# Reshaping a nanobody against a DUF86 protein

The surface this nanobody covered was mostly helical, with a few loop residues, and it mixed hydrophobic side chains with acidic and basic ones. It belonged to a DUF86 domain-containing protein from Armatimonadota, and the sequence here may be just one domain of that protein.

Target sequence: MRPETAAALFDMSRAAERIAEVMYGVTLEGFRSQWIIQSAVERQFEILGEALVRVREFERPIYERIPDAAKIIGLRNIIIHGYDSVDPAILWAIVEDRLGELRALLEALLEEARKQGL

Starting nanobody: QVQLQESGGGLVQPGGSLRLSCAASGSTSGILLMGWYRQVPGKERELVATISRRGDIYFADSARGRFTISRGNAKNTVYLQMNNLKPEDTAVYYCWSFQGWDDFEKTWGQGTQVTVSS

The predicted pose of the binder on its target:
């Protein structure tokens, strides 16, 4: 694994951890009613998606190991456009359903990097 | 692909009740959210209620306390029970669904008319 890929994976893991922390115990109603939390989550998904683009650019075989990678980049692109912003309920559902698995995968990839002296 | 079919709309007097149903068909196993929007002609669609796969619920302020939403366990059907209906509840009611990472867009039904008039 290249040093640039490991750095990008770390950036993804840190962004995902921040989402998990801010969303801890947050209900659908709580998330929908709190624009500050929504903005924080959106920003962290932008950072995550940007880092994933770098993983794809530096090391496509690692990118191909990340399930739904193209969809994660697609979410970043939707958020950046700002027009017809992503429904808060959709962001909440993605966090509830998918973030845990992504975090676990990122930790496994970072452990791989650590074993290689990265 | 998911298809949505609404039913249960109609004409009702102020103070009356209606129960709307939305049946999902097709590739329904990935549905994370379902819910209802409504639209008065010449205005934007307005959120009414959202329900998650786990049963997490959000109501818009206009619906809170008068409407209930539920989802069938083994069936991809969502229900909107509307009580104490008012003339301002007159609209086309649209069912919607969201299927996670596979797309970030809502799937919409064709709508059912609710008219509250004496």

Residues are numbered sequentially along each chain, not by an antibody scheme. At the start, the binder's CDR1 and CDR3 lay against the target helix carrying I90, A93 and I94, and CDR3 reached on toward K71, L75 and I78. CDR2 covered target L28, E29, R32, W92 and E96.

All structures and changes in binding were predicted by computation, and none was checked by measurement. Each variant was made from the best design so far, called the parent sequence, and compared with it. Replacements always refer to the binder.

## 1. G100→L

G100, in CDR3, had no steady contact with the target. With leucine there, the nanobody was expected to be a stronger binder, and the replacement joined the parent sequence. L100 packed against target R98, while binder W101 lost its own contact with that residue. Arginine has a hydrocarbon stretch below its charged tip, which probably gave leucine a surface that glycine could not reach.

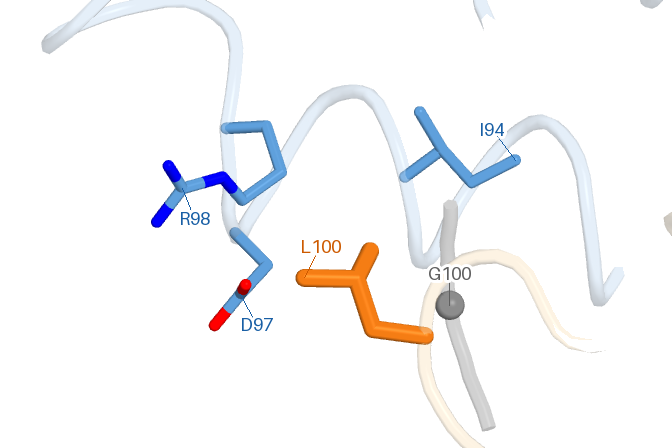
G100→L near target I94, D97 and R98, with the old side chain in gray, the new one in orange and target residues in blue. These views use one predicted model apiece and draw its polar contacts as dashes; the text follows the consensus of the predictions, so the two can differ.

## 2. L33→F

L33 of CDR1 rested on target A89, I90 and A93. The phenylalanine variant was a far poorer predicted binder and was dropped. No reliable bound structure emerged. Small alanines let a partner come close to the helix, so there may have been too little room for a rigid ring.

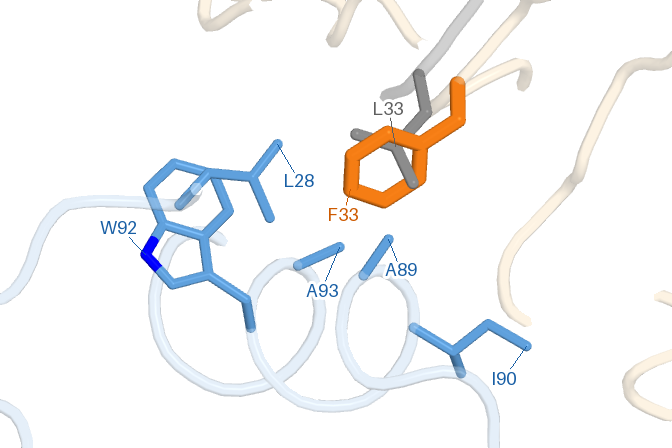
L33→F beside target A89, I90, W92 and A93.

## 3. F104→Q

In CDR3, F104 lay across target K71, G74, L75, I78 and I94. Glutamine was predicted to bind much worse, so F104 stayed. Q104 kept only the contact with I78. Its polar amide was probably a poor match for this largely hydrophobic patch.

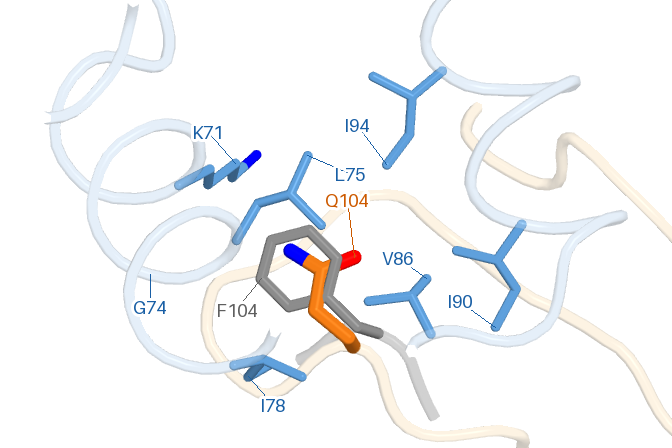
F104→Q with target K71, G74, L75, I78 and I94.

## 4. F104→L

The same phenylalanine, spanning target K71, G74, L75, I78 and I94, was next exchanged for leucine. Predicted binding was about the same, and the parent sequence was retained. L104 touched just L75 and I78. Set beside the glutamine result, this suggested that hydrophobic character mattered more here than a ring or a broad footprint.

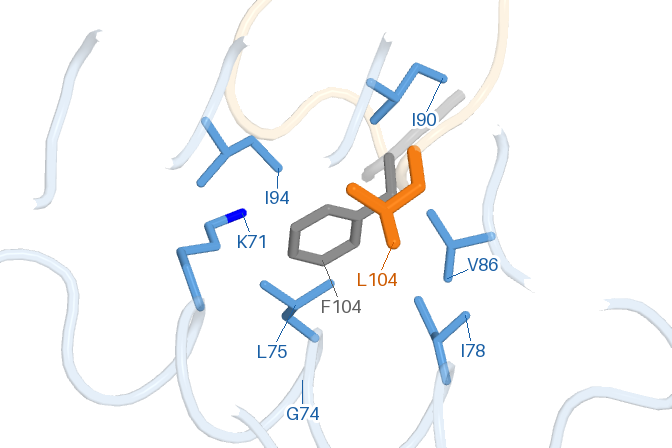
F104→L among target K71, L75, I78, V86, I90 and I94.

## 5. F98→L

F98, also in CDR3, sat against target I90 and I94. Leucine made this a much poorer predicted binder, and it was not kept. The complex could not be modelled with confidence. Hydrophobicity alone seemed insufficient at this position, perhaps because the two isoleucines were better covered by a flat ring.

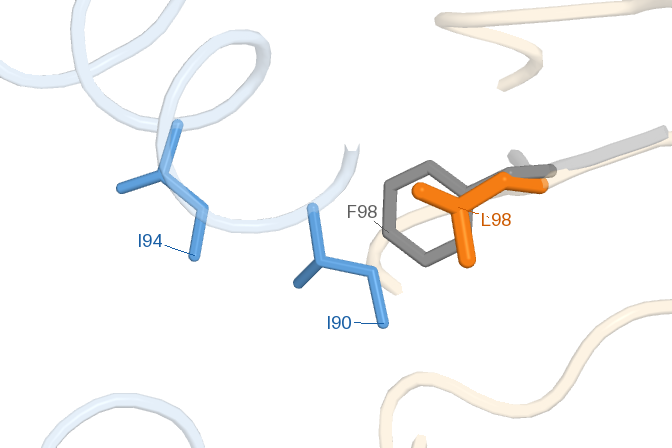
F98→L next to target I90 and I94.

## 6. R54→N + W96→F

R54 in CDR2 formed a salt bridge with target E96, while binder W96 had no lasting target contact. The pair of replacements was expected to give a far weaker binder and was discarded. No dependable pose was found. Asparagine removed a positive charge, and the smaller ring at 96 might have altered support for CDR3, but the two effects could not be separated.

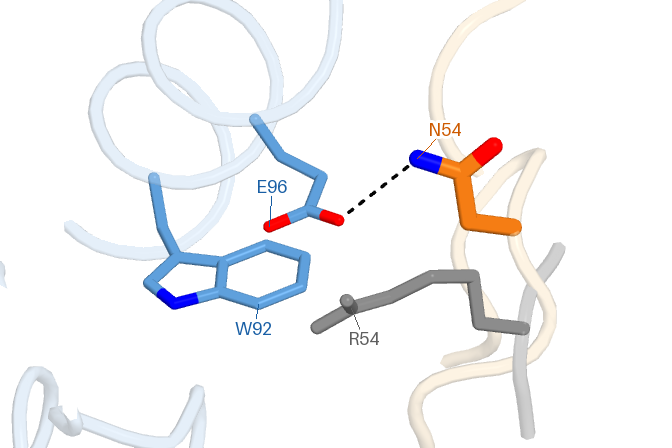
R54→N, one of the two replacements, near target W92 and E96.

## 7. I57→L

I57 of CDR2 only grazed target L28 and E29. The leucine variant was an equally good predicted binder, or nearly so, and was not adopted. L57 grazed the same residues, as seemed reasonable for a swap between isomers at the edge of the interface.

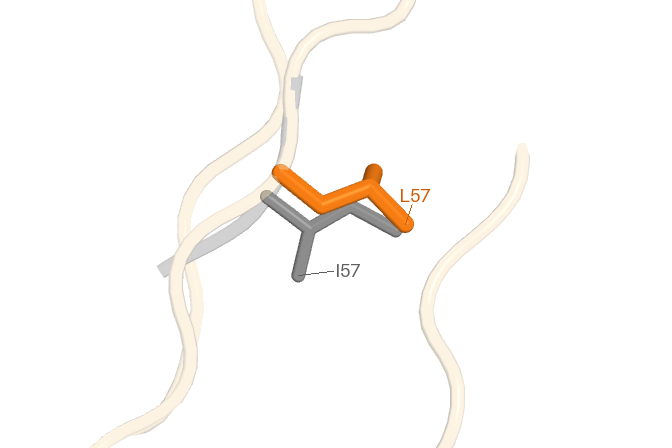
I57→L, with no target residue close enough to be drawn.

## 8. R54→K

Here R54, the salt-bridge partner of target E96, was changed on its own. With lysine the nanobody was predicted to bind about as well, and arginine remained in the parent sequence. K54 made only faint contact with E96. That particular bridge therefore seemed dispensable, although a positive charge nearby may still have been useful.

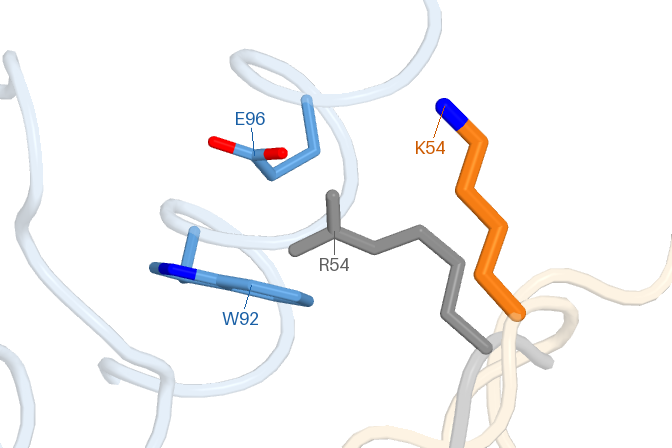
R54→K beside target W92 and E96.

## 9. F98→Y

Tyrosine added a hydroxyl to F98, the ring lying on target I90 and I94. The result was a better predicted binder, which became the parent sequence. Y98 kept both contacts. Elsewhere, binder L32 gained target I94 and binder W101 gained target L75 and R98, while F104 lost target G74. No hydrogen bond from the hydroxyl to the target appeared, so the benefit may have come from a small resettling of the loops around a preserved ring.

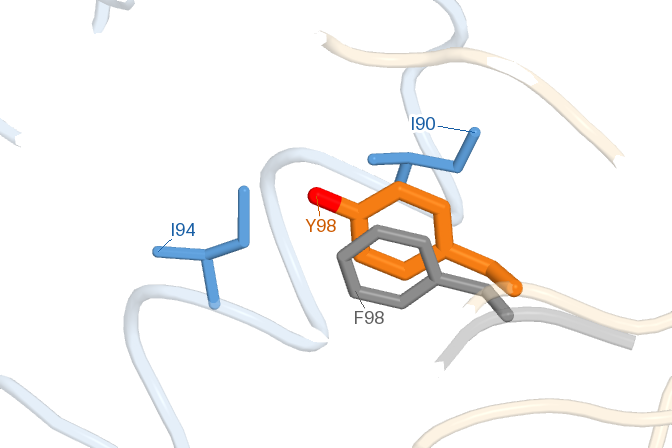
F98→Y against target I90 and I94.

## 10. S52→N

S52, a small CDR2 residue, was tucked against target W92. The asparagine variant was expected to be a much weaker binder and was set aside. Its position on the target was left uncertain. The larger amide may have crowded the tryptophan or disturbed the turn of CDR2.

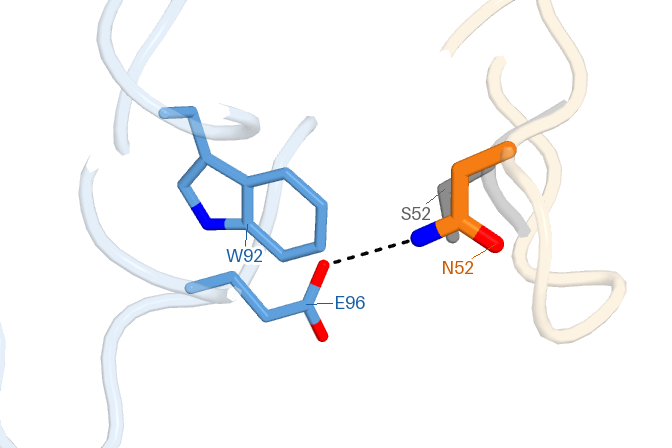
S52→N near target W92 and E96.

## 11. L100→E

L100 leaned on target R98. Glutamate in its place was predicted to bind far worse, so leucine stayed. Despite their opposite charges, E100 hardly met R98. Binder R54 gained a salt bridge with target D97, but binder L32 and Y98 both lost target I94, and W101 lost target L75. The acid may have been repelled by nearby D97, loosening the surrounding hydrophobic packing.

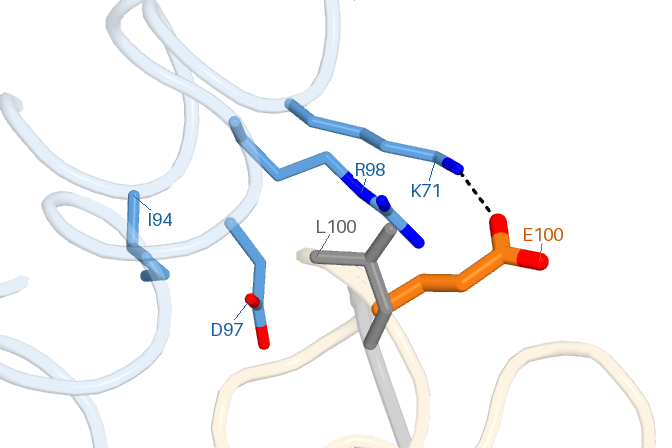
L100→E with target K71, I94, D97 and R98.

## 12. W101→E + D103→V

W101 in CDR3 hydrogen-bonded to target D68 and packed against D68, K71, I72, L75 and R98. Binder D103 rested on target I78. Replacing both gave a much poorer predicted binder, and neither change was kept. E101 merely brushed K71, and V103 brushed K71 and I78. Binder L32 and Y98 also lost target I94, and F104 lost target I79. Removing the broad indole was a plausible cause, though the valine could have contributed.

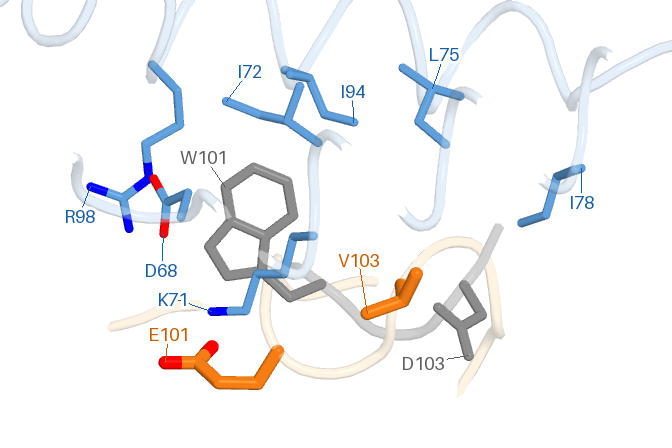
W101→E + D103→V near target D68, K71, I72, L75, I78 and R98.

## 13. Y98→E

Y98 covered target I90 and I94. With glutamate, the nanobody was expected to be a far weaker binder, and tyrosine was retained. No convincing complex was obtained. A charge against two isoleucines would be costly to bury, and like leucine earlier, glutamate lacked the ring this position appeared to need.

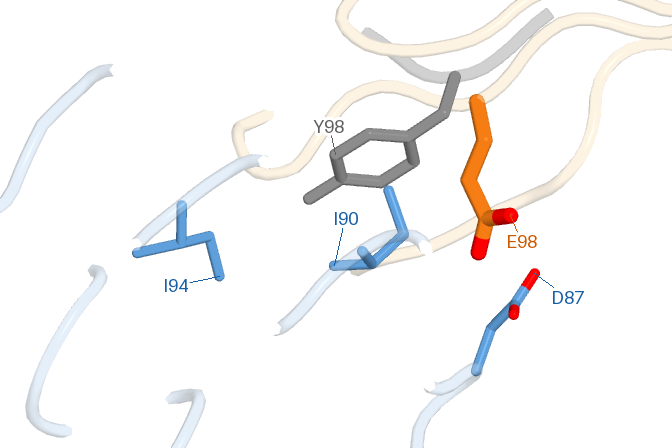
Y98→E beside target D87, I90 and I94.

## 14. L100→N + D102→E

L100 packed against target R98, whereas binder D102 had no consistent partner on the target. This variant was predicted to bind much worse and went no further. N100 scarcely reached R98, and E102 scarcely reached target K71. Binder F104 regained target G74, but L32 and Y98 lost target I94, and D103 lost target I78. The pattern resembled that of L100→E and fitted a preference for a nonpolar residue at 100, though the effect of E102 was not isolated.

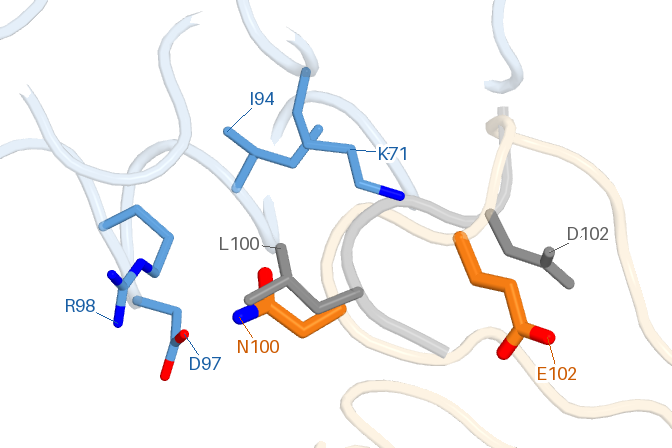
L100→N + D102→E near target K71, I94, D97 and R98.

## 15. Y58→E + F104→V

Y58 in CDR2 lay on target L28, E29 and R32. In this parent sequence, F104 touched target L75, I78, I79, V86, I90 and L91. The double variant was expected to be a stronger binder, and both replacements were carried forward.

E58 kept the tyrosine's contacts and added a salt bridge with R32, while V104 packed against I78, V86 and I90. Binder L47 also reached target R32, and backbone hydrogen bonds formed from binder F59 to target E29 and from binder W101 to target K71. In exchange, binder L32 lost target I94, S52 lost target W92, and W101 lost target L75. The new charge pair and a compact hydrophobic residue at 104 could each have helped, but neither was tested alone.

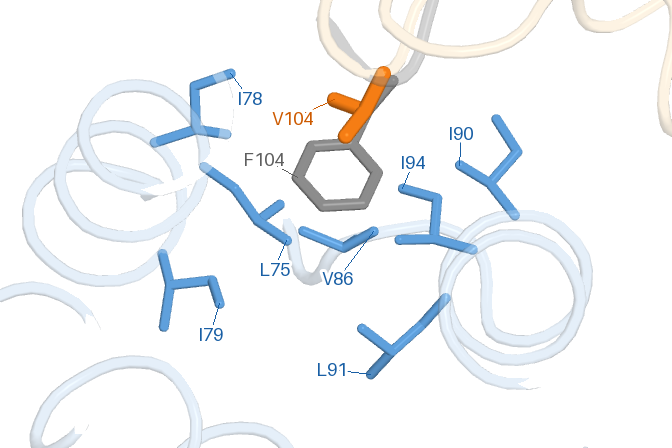
F104→V, one of the two replacements, among target L75, I78, I79, V86, I90 and L91.

## 16. K106→L

K106 of CDR3 made a salt bridge with D87 on a target loop. Leucine yielded a far poorer predicted binder, so lysine remained. The variant had no trustworthy bound pose. Leucine could not pair with the aspartate, which suggested that this charge pair helped to position CDR3.

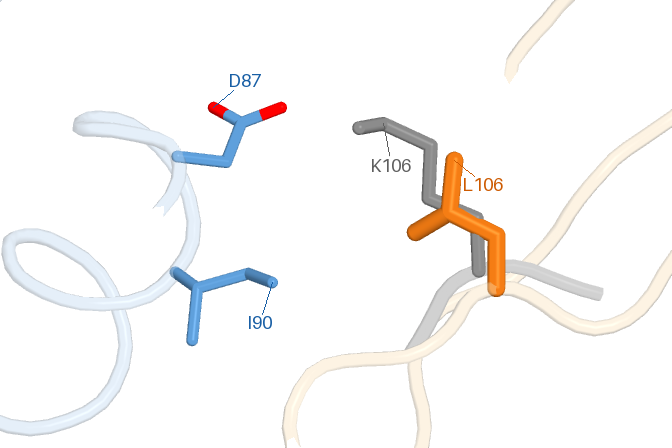
K106→L next to target D87 and I90.

## 17. W101→D

W101 packed against target D68, K71, I72, I94 and R98, with a hydrogen bond to D68 and a backbone hydrogen bond to K71. The aspartate variant was predicted to bind worse and was not taken up. D101 kept only a glancing contact with K71. Binder L100 picked up target K71, and D103 lost target I78. As with glutamate earlier, a small acid probably could not fill the indole's place, and it may have been repelled by D68.

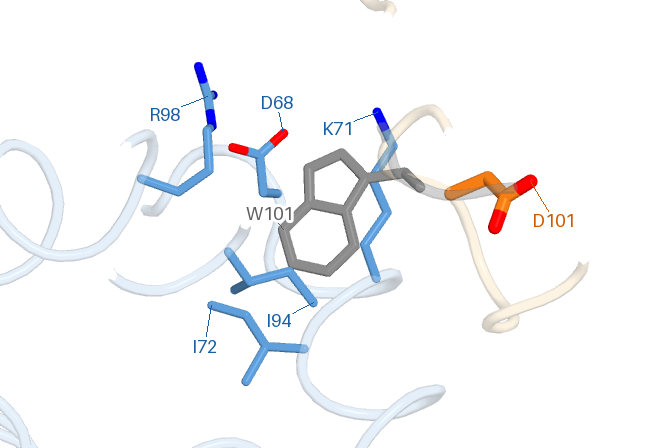
W101→D with target D68, K71, I72, I94 and R98.

## 18. F59→L

F59 of CDR2 made a backbone hydrogen bond to target E29. The leucine variant was expected to be a binder of similar strength, and the parent sequence stood. L59 touched E29 only lightly. Neither the ring nor that hydrogen bond appeared to be essential.

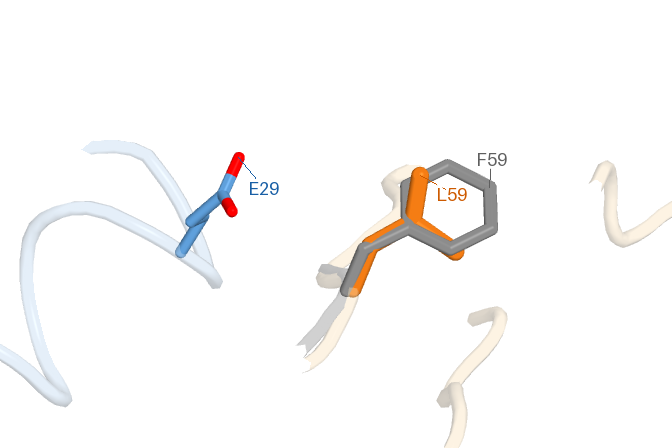
F59→L near target E29.

## 19. D56→R + F59→N

D56 in CDR2 rested on target L28, and F59 had its backbone hydrogen bond to target E29. Together, the replacements were predicted to bind far worse, and both were dropped. The binding mode could not be established. A long cation next to binder R53 and R54 might have strained CDR2, or asparagine might have removed hydrophobic support that leucine preserved at 59. The variant could not distinguish these explanations.

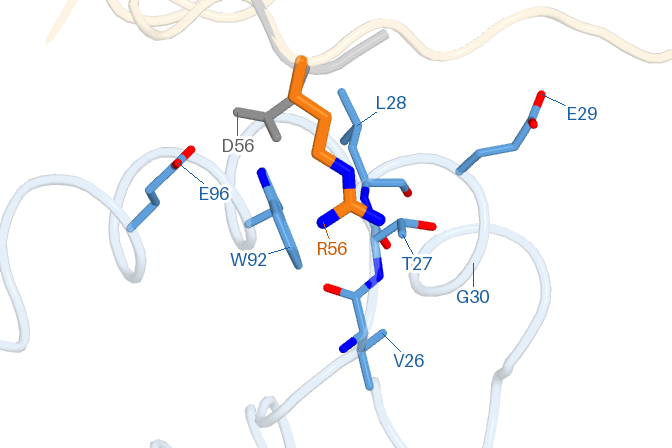
D56→R, with the variant laid onto the earlier design's pose, near target L28, E29, W92 and E96.

## What this target wants from a binder

The best design was variant 15, which carried Y58→E + F98→Y + G100→L + F104→V. It was a far better predicted binder than the starting nanobody, and its interface was modelled with confidence.

Final nanobody: QVQLQESGGGLVQPGGSLRLSCAASGSTSGILLMGWYRQVPGKERELVATISRRGDIEFADSARGRFTISRGNAKNTVYLQMNNLKPEDTAVYYCWSYQLWDDVEKTWGQGTQVTVSS

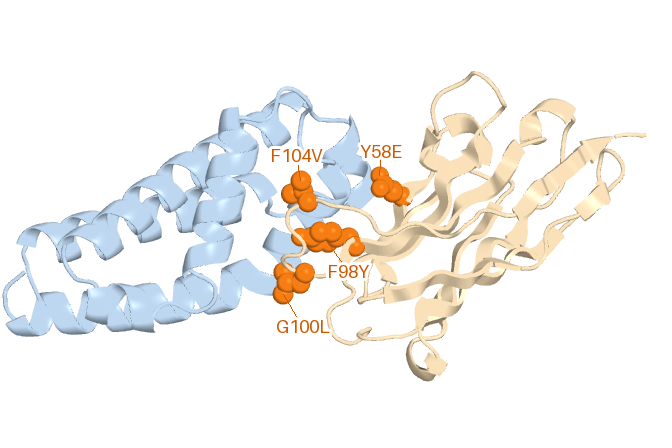
The final complex, with the target in pale blue, the binder in pale orange and the side chains that differ from the start as orange spheres.

The predictions favored a hydrophobic center built largely from CDR3. They preferred an aromatic ring at binder position 98 over target I90 and I94, with tyrosine ahead of phenylalanine. They also favored leucine at 100 against target R98, and tryptophan at 101 across target D68, K71, I72 and I94. Position 104, by target I78, accepted several nonpolar shapes: phenylalanine, leucine and, alongside E58, valine.

Around that center, the favored design paired opposite charges. Binder K106 met target D87, and losing that lysine was very costly in the predictions. Binder E58 met target R32, R64 met target E29, and R53 met target D97, although none of these pairs was tested alone. Arginine or lysine served at 54, near target E96.

The predictions argued against extra bulk at binder L33 and S52, against losing the ring at 98, and against glutamine at 104. Acids at 98, 100 and 101 all fared poorly. Even with target K71 or R98 close by, the favored way to meet those basic residues was to pack a large hydrophobic side chain against them.